Biochemist: The target is peptidyl-prolyl cis-trans isomerase from Naegleria.

Target sequence: MSRPIVFMEFNVANKKVGRVEIELFSDIVPKTAENFRALCTGEKGQKGGKALHYKNCKVHRIEPGFCIQSGDILKGNGTGGKSIYDSGKLEDENFTVKHSGPGIVSMANSGPNTASSQFFFTMSDEALPQLDGKHVAFGKVISGYDVLKSLEQYGNRLGNVDKKVVICDCGQVQ

Starting minibinder sequence: MSEQDLDHLEMAAKFILEEFGSPVTIKFEDIEFDEEKNEFTFPAVKAGGVFHVKVKVLGENRVFVRVYDEEGNLLKEQELEK

Modelled complex:
């Protein structure tokens, strides 16, 4: 079975700035990849009155040279999230994929087995071994990394985002 | 906020990343400073919640960091020097 490819398009201050395409490692981390894929399409609909969908989700953290984080579909500010699964959580499936360079897509969490919908892109030209074994990496950017680089101008050393940055559209390419 | 303040707060964020594996955001508007204690207090936003953090400034390159969970339990404390 081929790896899914998803896309995300970003607005800054209500103006579209570009599109990113992400290959999902469904052969390595099928449960984690499926969660991300379905949140990109929105196919699971709503749960508890909230859309299980990344569309219109804020980019709430940008730390230039380190990461760009989004995917808080519940709160939009980093304190929430919900997986597509019944528990609303996502266990750490495995740590096979390493944070080996830029453009890795990985699950955010607050400790073992606490991931749900928040994710980040790595923005470091060097490996980030401090993340290995702690965050489940599940994909890589295959197109549009320069769009992510352009978003770094809106972040800072403490991870604040000084413009409204939003996933204005997302879905599945293949 | 001064560049030195940013240096001290960034030391705390890096410590939290190393100790807890958690990248955090520190929002400027949430930072409080106690001049008598020479201490910053702020929430550090992690995935799915916050840490409550105190950073006591001991010198230009030295801080003492305390990290608490949302219930107020001390998780880790350490003197840092860059």
């Amino acid at each position: 079975m081929s790896r899914p490819i998803v896309f995300m398009e970003f607005n800054v201050a209500n103006k579209k700035v570009g599109r990113v395409e992400i290959e999902l490692f469904s052969d390595i981390v099928p449960k984690t990849a499926e969660n991300f894929r379905a949140l990109c399409t929105g196919e699971k609909g709503q749960k508890g009155g909230k859309a299980l969908h990344y569309k219109n989700c804020k980019v709430h953290r940008i730390e230039p040279g380190f990461c760009i984080q989004s995917g808080d579909i519940l709160k939009g500010n980093g304190t929430g999230g919900k997986s597509i699964y019944d528990s609303g959580k996502l266990e750490d499936e495995n740590f096979t994929v390493k944070h080996s360079g830029p453009g890795i897509v990985s699950m955010a969490n607050s400790g073992p087995n606490t991931a749900s919908s928040q994710f980040f892109f790595t923005m470091s030209d060097e490996a980030l071994p401090q993340l290995d074994g702690k965050h489940v990496a599940f994909g890589k950017v295959i197109s549009g990394y320069d769009v992510l680089k352009s978003l770094e101008q809106y972040g800072n050393r403490l991870g604040n985002v000084d413009k409204k940055v939003v996933i204005c559209d997302c879905g599945q390419v293949q | 906020m001064s560049e030195q303040d940013l240096d001290h707060l960034e030391m705390a964020a890096k410590f939290i990343l190393e100790e807890f594996g958690s990248p955090v955001t520190i929002k400027f508007e949430d930072i409080e400073f106690d001049e008598e204690k020479n201490e910053f207090t702020f929430p550090a936003v992690k995935a799915g919640g916050v840490f409550h953090v105190k950073v006591k400034v001991l010198g230009e390159n030295r801080v003492f960091v305390r990290v608490y969970d949302e219930e107020g339990n001390l998780l880790k404390e350490q003197e840092l020097e860059k």

Structural biologist: All structures and binding outcomes here are computed predictions, so measurements might tell a different story.

Biochemist: The first design makes the binder replacements E3Q, S22G and A47T. E3 forms a salt bridge with target R157, S22 grazes target N109 and S110, and A47 rests against target A108 and N109. Is binding up, down or flat?

Structural biologist: Predicted binding is far down, so the starting design remains the incumbent. T47 adds a hydrogen bond to target Q69 and contact with Q118, but Q3 loses the salt bridge. That loss, or a loop loosened by glycine, may outweigh the additions.

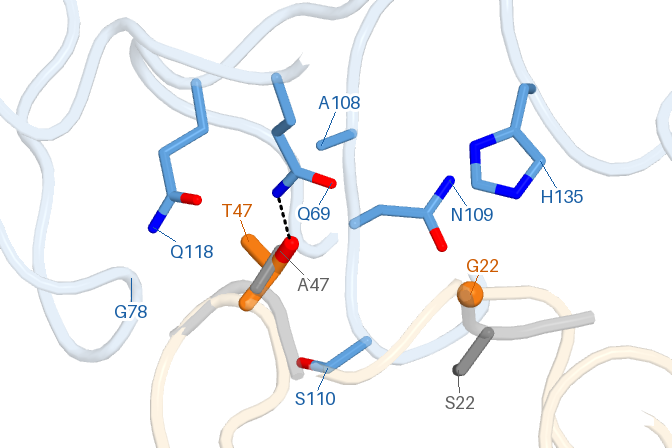
Binder A47T and S22G are shown near target Q69, N109, S110 and Q118, with old side chains gray, new ones orange and target residues blue. Here and below, any dashes link polar atoms that lie close in one sampled model; the text follows the consensus of the predictions, so the two can differ.

Biochemist: In the binder's first helix, L6 leans on target L158. Is L6V good or bad for binding?

Structural biologist: Good, by the prediction, and this becomes the incumbent. V6 keeps target L158 and also meets R157. The shorter side chain may let the helix settle more snugly against both.

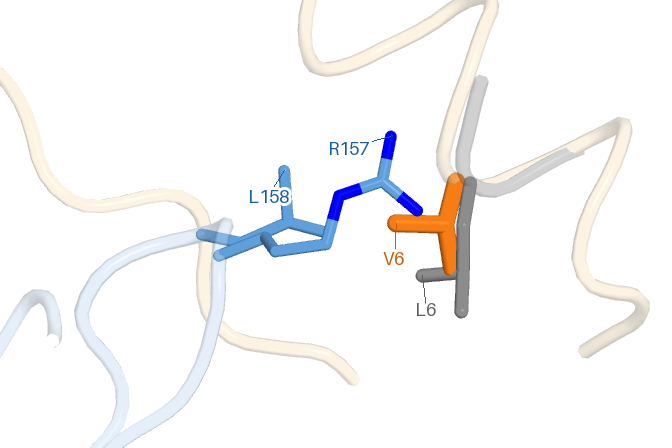
Binder L6V is shown beside target R157 and L158.

Biochemist: Would V6M, E10N and I26F mature affinity? V6 touches target R157 and L158, E10 pairs with R157, and loop residue I26 holds L158 through both side chain and backbone.

Structural biologist: No, they sharply erode predicted affinity. The binder cannot be placed reliably, leaving no new contacts to read. Two larger side chains may crowd target L158, though no single replacement can be blamed.

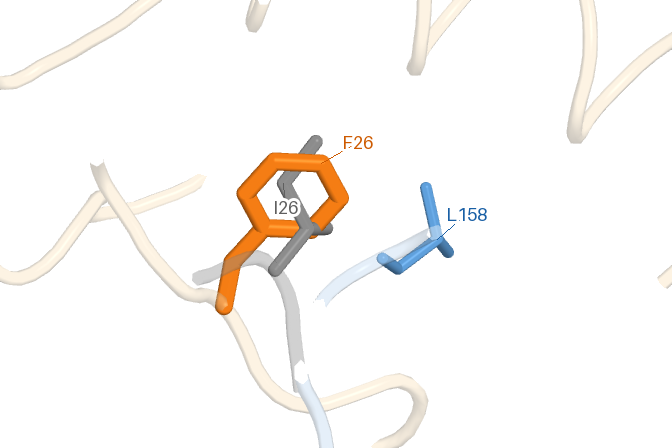
Binder I26F is shown with target L158.

Biochemist: Describe the change in predicted affinity from E3T, I26V and F28M. E3 pairs with target R157, I26 lies against target L158, and loop residue F28 covers target N156 and L158.

Structural biologist: Predicted affinity falls. T3 loses the salt bridge, and M28 keeps target L158 but gives up N156 and a backbone hydrogen bond to N160. V26 retains its contacts with one carbon fewer. A looser hold on this target stretch is a plausible cause.

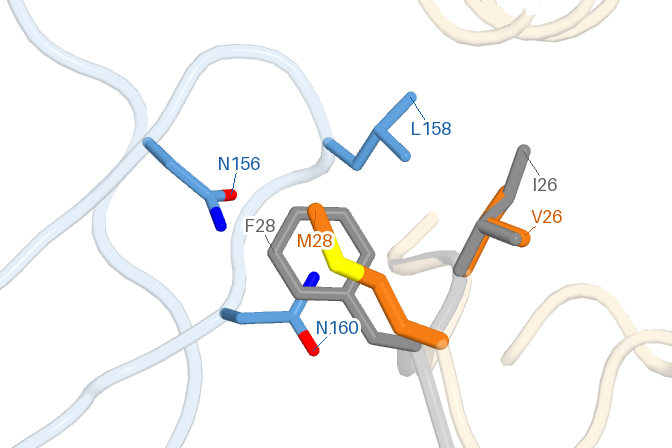
Binder F28M and I26V are shown near target N156, L158 and N160.

Biochemist: Characterise the outcome of E3D, E18K and I26V. E3 and I26 contact target R157 and L158 respectively, while E18, late in the helix, only brushes target K134.

Structural biologist: Modelled binding is impaired. K18 gains a backbone hydrogen bond with target K134, but D3 loses the salt bridge and binder F28 slips off target N156. Aspartate may be too short to pair with the arginine, and V26, despite keeping its contacts, may fill its space less well.

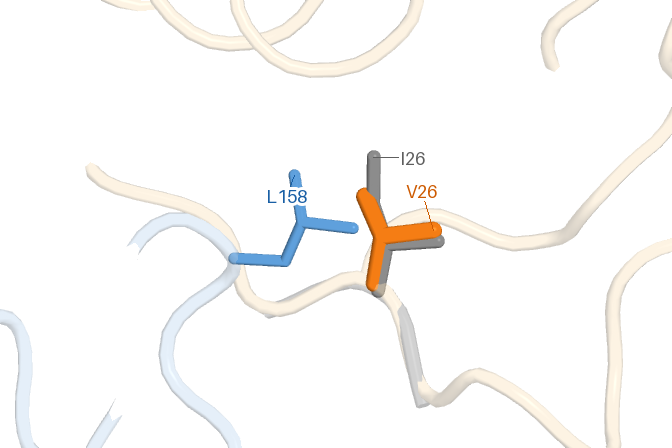
Binder I26V is shown against target L158.

Biochemist: Before I put V6L, P23L and F28D on the order sheet, do they hurt binding? V6 and F28 both touch target L158, F28 also meets target N156, and loop residue P23 sits on target F66.

Structural biologist: Yes, binding is predicted to suffer. L23 reaches target F66, F120 and H135, but D28 keeps only its backbone bond, and binder L17 leaves F66. Undoing the helpful valine and putting a charge near target L158 may cost more than the new packing returns.

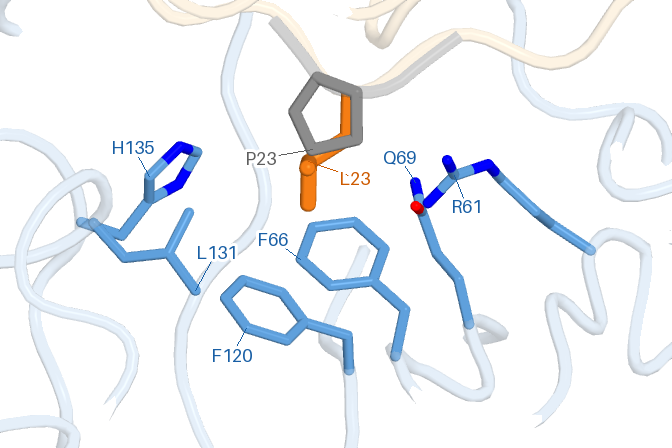
Binder P23L is shown among target R61, F66, F120 and H135.

Biochemist: Helix residue L17 contacts target F66 in the incumbent. Up, down or flat for L17H?

Structural biologist: Down, in the prediction. H17 still touches F66, and binder S22 gains a hydrogen bond to the backbone of target N109, so the contacts alone don't explain it. Perhaps polar histidine is costlier to bury there than leucine.

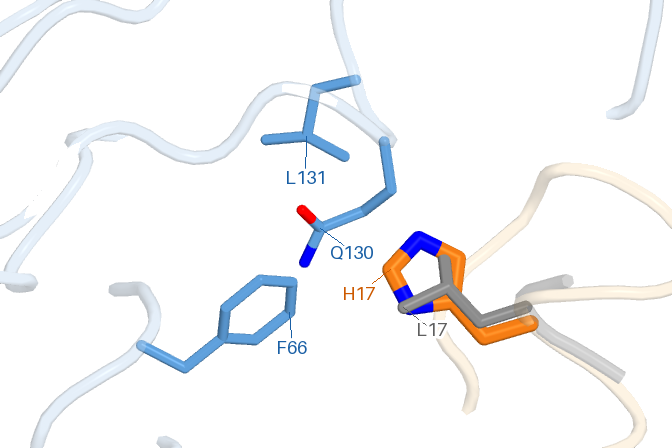
Binder L17H is shown near target F66, Q130 and L131.

Biochemist: Are L9N, E10S and I26A good or bad together? L9 and I26 both press against target L158, and E10 has its salt bridge with target R157.

Structural biologist: Very bad for predicted binding, and no dependable bound arrangement emerges. The design probably strips too much hydrophobic cover from L158, while serine may be too short to engage R157.

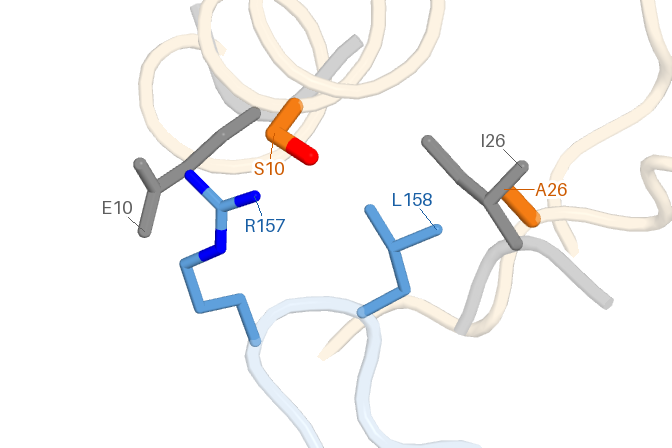
Binder I26A and E10S are shown with target R157 and L158.

Biochemist: Would D7N, L9V and F28W count as affinity-maturing? Helix residue D7 forms a salt bridge with target R157, L9 touches target L158, and F28 spans target N156 and L158.

Structural biologist: No, they erode computed affinity. V9 and W28 keep the same partners, while N7 trades the salt bridge for a hydrogen bond. Binder K82 also comes close to the like-charged R157, so poorer electrostatics may contribute.

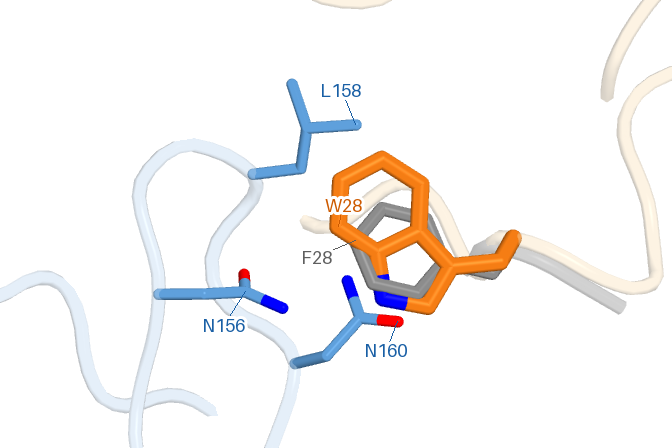
Binder F28W is shown beside target N156, L158 and N160.

Biochemist: How does predicted affinity change with L9A, F28L and A47R? L9 and F28 share target L158, while A47, in another loop, nestles against target A108 and N109.

Structural biologist: It falls steeply, and the modelled complex is too uncertain to interpret. Arginine may be too bulky for the space around position 47, and alanine at 9 offers L158 little hydrophobic surface.

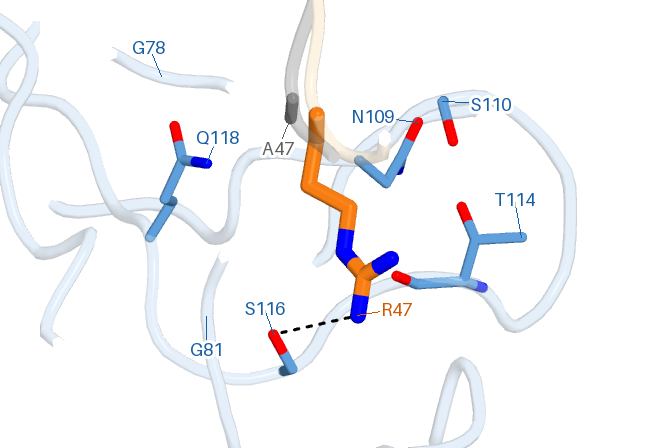
Binder A47R is shown with target G78, N109, S110 and Q118.

Biochemist: What is the binding outcome of E10Q, E18R and A47V? E10 pairs with target R157 but also lies near target E63. E18 skims target K134, and A47 touches target A108 and N109.

Structural biologist: Predicted binding improves, and all three join V6 in the incumbent. Q10 hydrogen-bonds to target R157, including its backbone, without repelling E63. R18 gains a backbone hydrogen bond with target K134, and V47 adds target Q118. Binder P23 shifts from target F66 to H135, and binder G48 from target G78 to T79. Charge relief and fuller nonpolar packing are both plausible, but their shares are unknown.

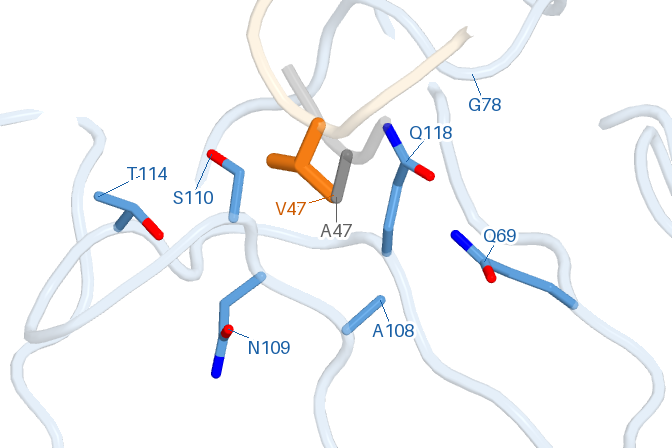
Binder A47V is shown among target A108, N109, S110 and Q118.

Biochemist: Loop residue S22 now rests on target S110. Before I order S22A, does it hurt binding?

Structural biologist: No, it is predicted to be essentially neutral, and the incumbent keeps serine. A22 makes the same contact, suggesting that the hydroxyl adds little.

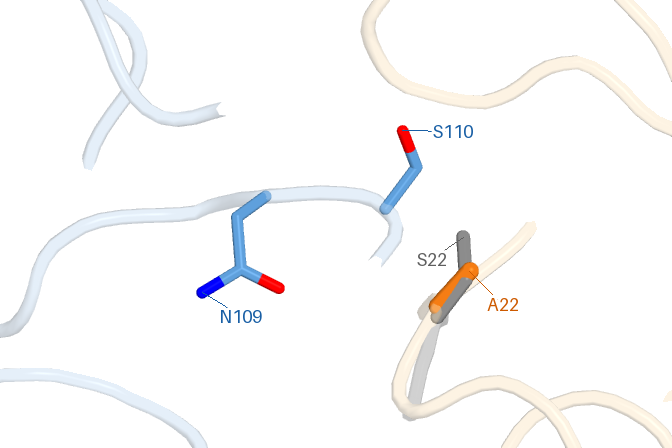
Binder S22A is shown next to target N109 and S110.

Biochemist: Up, down or flat for G21S, P23L and F28I? G21 has a backbone hydrogen bond with target H135, P23 touches that histidine, and F28 lies over target N156 and L158.

Structural biologist: Modelled binding goes up, making this the incumbent. S21 adds contact with target K134, and L23 fits against target F66, F120 and H135. New backbone bonds link binder F20 to target G111 and binder V47 to target G78, although I28 keeps only its backbone bond to target N160. Leucine probably suits the aromatic pocket, but it also appears in an earlier losing design, so the accompanying residues matter.

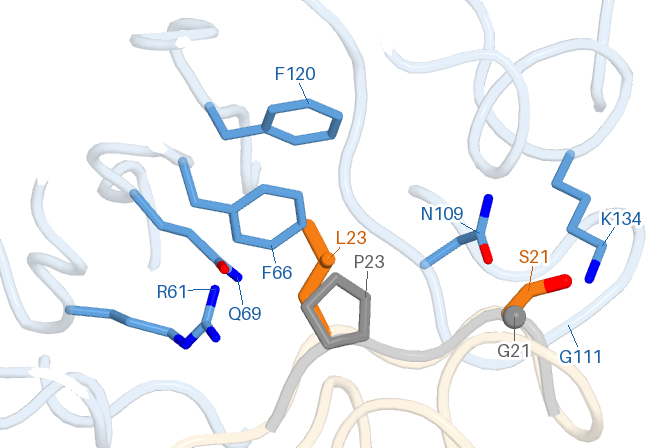
Binder P23L and G21S are shown near target R61, F66, F120 and K134.

Biochemist: F33, on the binder's first strand, has no lasting contact with the target. Is F33Y good or bad?

Structural biologist: Neither, according to the prediction, so it is not carried forward. Y33 makes no stable contact either, presumably leaving its hydroxyl nothing to contribute.

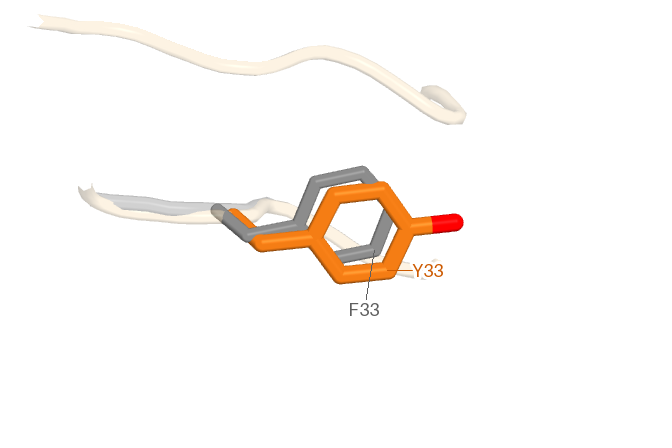
Binder F33Y is shown with no target residue close enough to draw.

Biochemist: Would R18W, L23E and V47A mature affinity? R18 has its backbone bond with target K134, L23 occupies the aromatic pocket, and V47 meets target A108, N109 and Q118.

Structural biologist: No, expected affinity erodes badly. W18 preserves the backbone bond, but E23 touches target R61 and F66 while losing F120 and H135, and A47 loses target A108 and Q118. A carboxylate in a hydrophobic pocket is probably costly, and thinner packing at 47 may compound it.

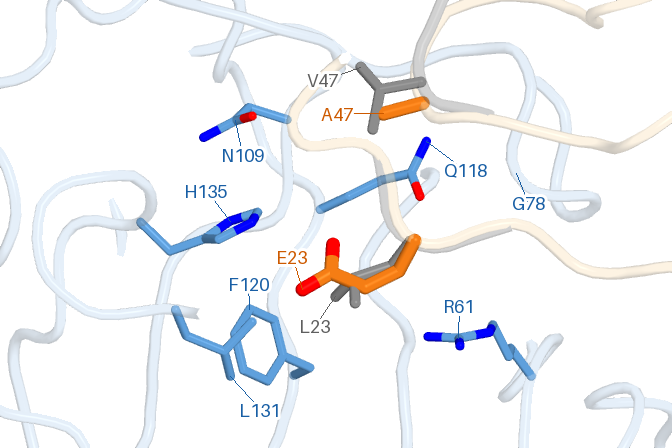
Binder L23E and V47A are shown with target R61, N109, Q118, F120 and H135.

Biochemist: Describe what D7E, S21A and V47N do to predicted affinity. D7 pairs with target R157, S21 contacts target K134 and H135, and V47 supplements its packing with a backbone bond to target G78.

Structural biologist: Predicted affinity drops a long way. E7 and A21 keep their contacts. N47 hydrogen-bonds to target T114 and Q118 but loses A108 and G78, and binder V6 comes off target L158. Asparagine is my main suspect, since its new bonds may not repay the cost of shedding water, but it is not changed alone.

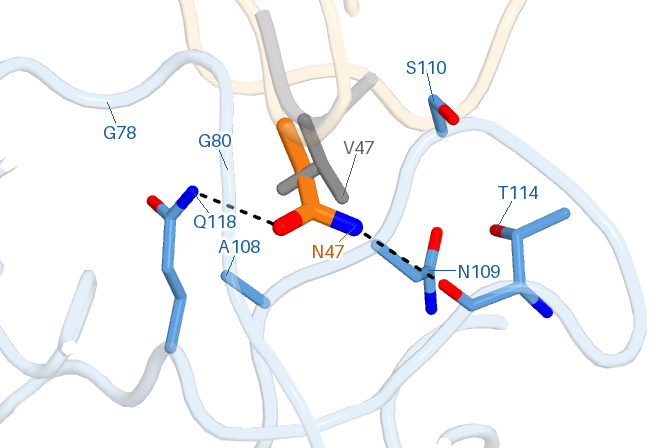
Binder V47N is shown among target G78, A108, T114 and Q118.

Biochemist: Characterise binding with L9F, F20M and G49F. L9 sits against target L158, F20 bonds backbone to backbone with target G111, and loop residue G49 just reaches target T79.

Structural biologist: Binding is predicted to be severely impaired, with no trustworthy placement of the binder, so the incumbent stands. Phenylalanine may crowd position 9 or distort a loop that relies on glycine's flexibility, but there are no contacts to confirm either.

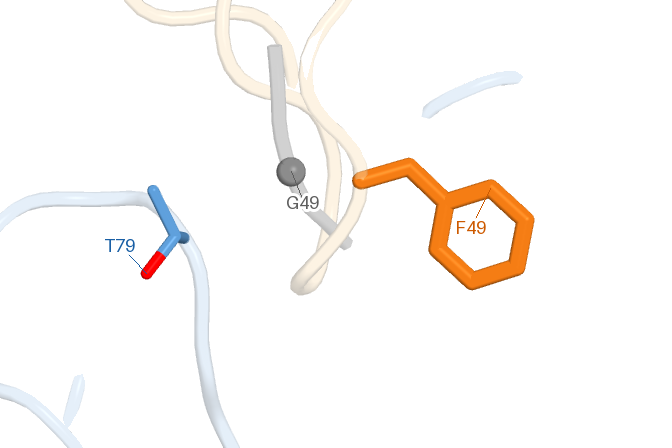
Binder G49F is shown near target T79, with the variant laid onto the earlier design's pose.

Biochemist: Which design comes out best overall?

Structural biologist: The one carrying L6V, E10Q, E18R, G21S, P23L, F28I and A47V. It is predicted to bind far better than the start, with a confidently modelled interface.

Final sequence: MSEQDVDHLQMAAKFILREFSSLVTIKIEDIEFDEEKNEFTFPAVKVGGVFHVKVKVLGENRVFVRVYDEEGNLLKEQELEK

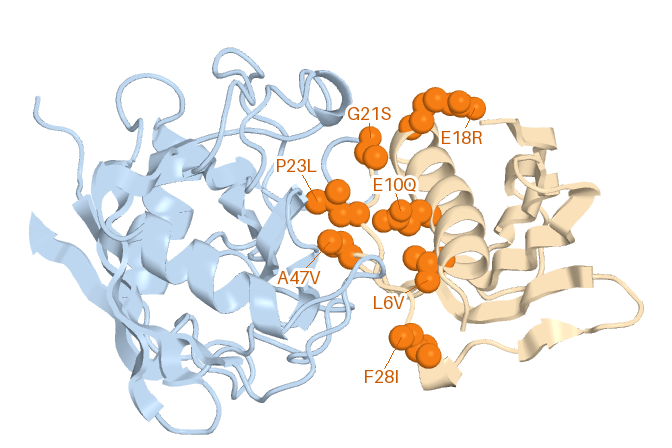
The whole final complex is shown with the target pale blue, the binder pale orange and side chains that differ from the start as orange spheres.

Biochemist: What does this target want from a binder?

Structural biologist: The predictions favor aliphatic side chains around target L158, supplied by binder V6, L9 and I26. For neighbouring target R157, they favor acidic E3 and D7 alongside neutral Q10, which avoids repelling target E63.

They also favor leucine at binder 23 against target F66, F120 and H135, leucine over histidine at 17, which ends up against target L131, and a compact nonpolar valine at 47 beside target A108, N109 and Q118. Backbone hydrogen bonds secure both binder loops, and position 28 can do without an aromatic ring.

Designs fare worse in the predictions when they put charge at 23, polar or long side chains at 47, or resize 9 and 26, and extra hydrogen bonds are no guarantee of a gain. Most of these preferences are inferred from grouped replacements, so the firmest are the two isolated ones: choose valine over leucine at 6, and avoid histidine at 17.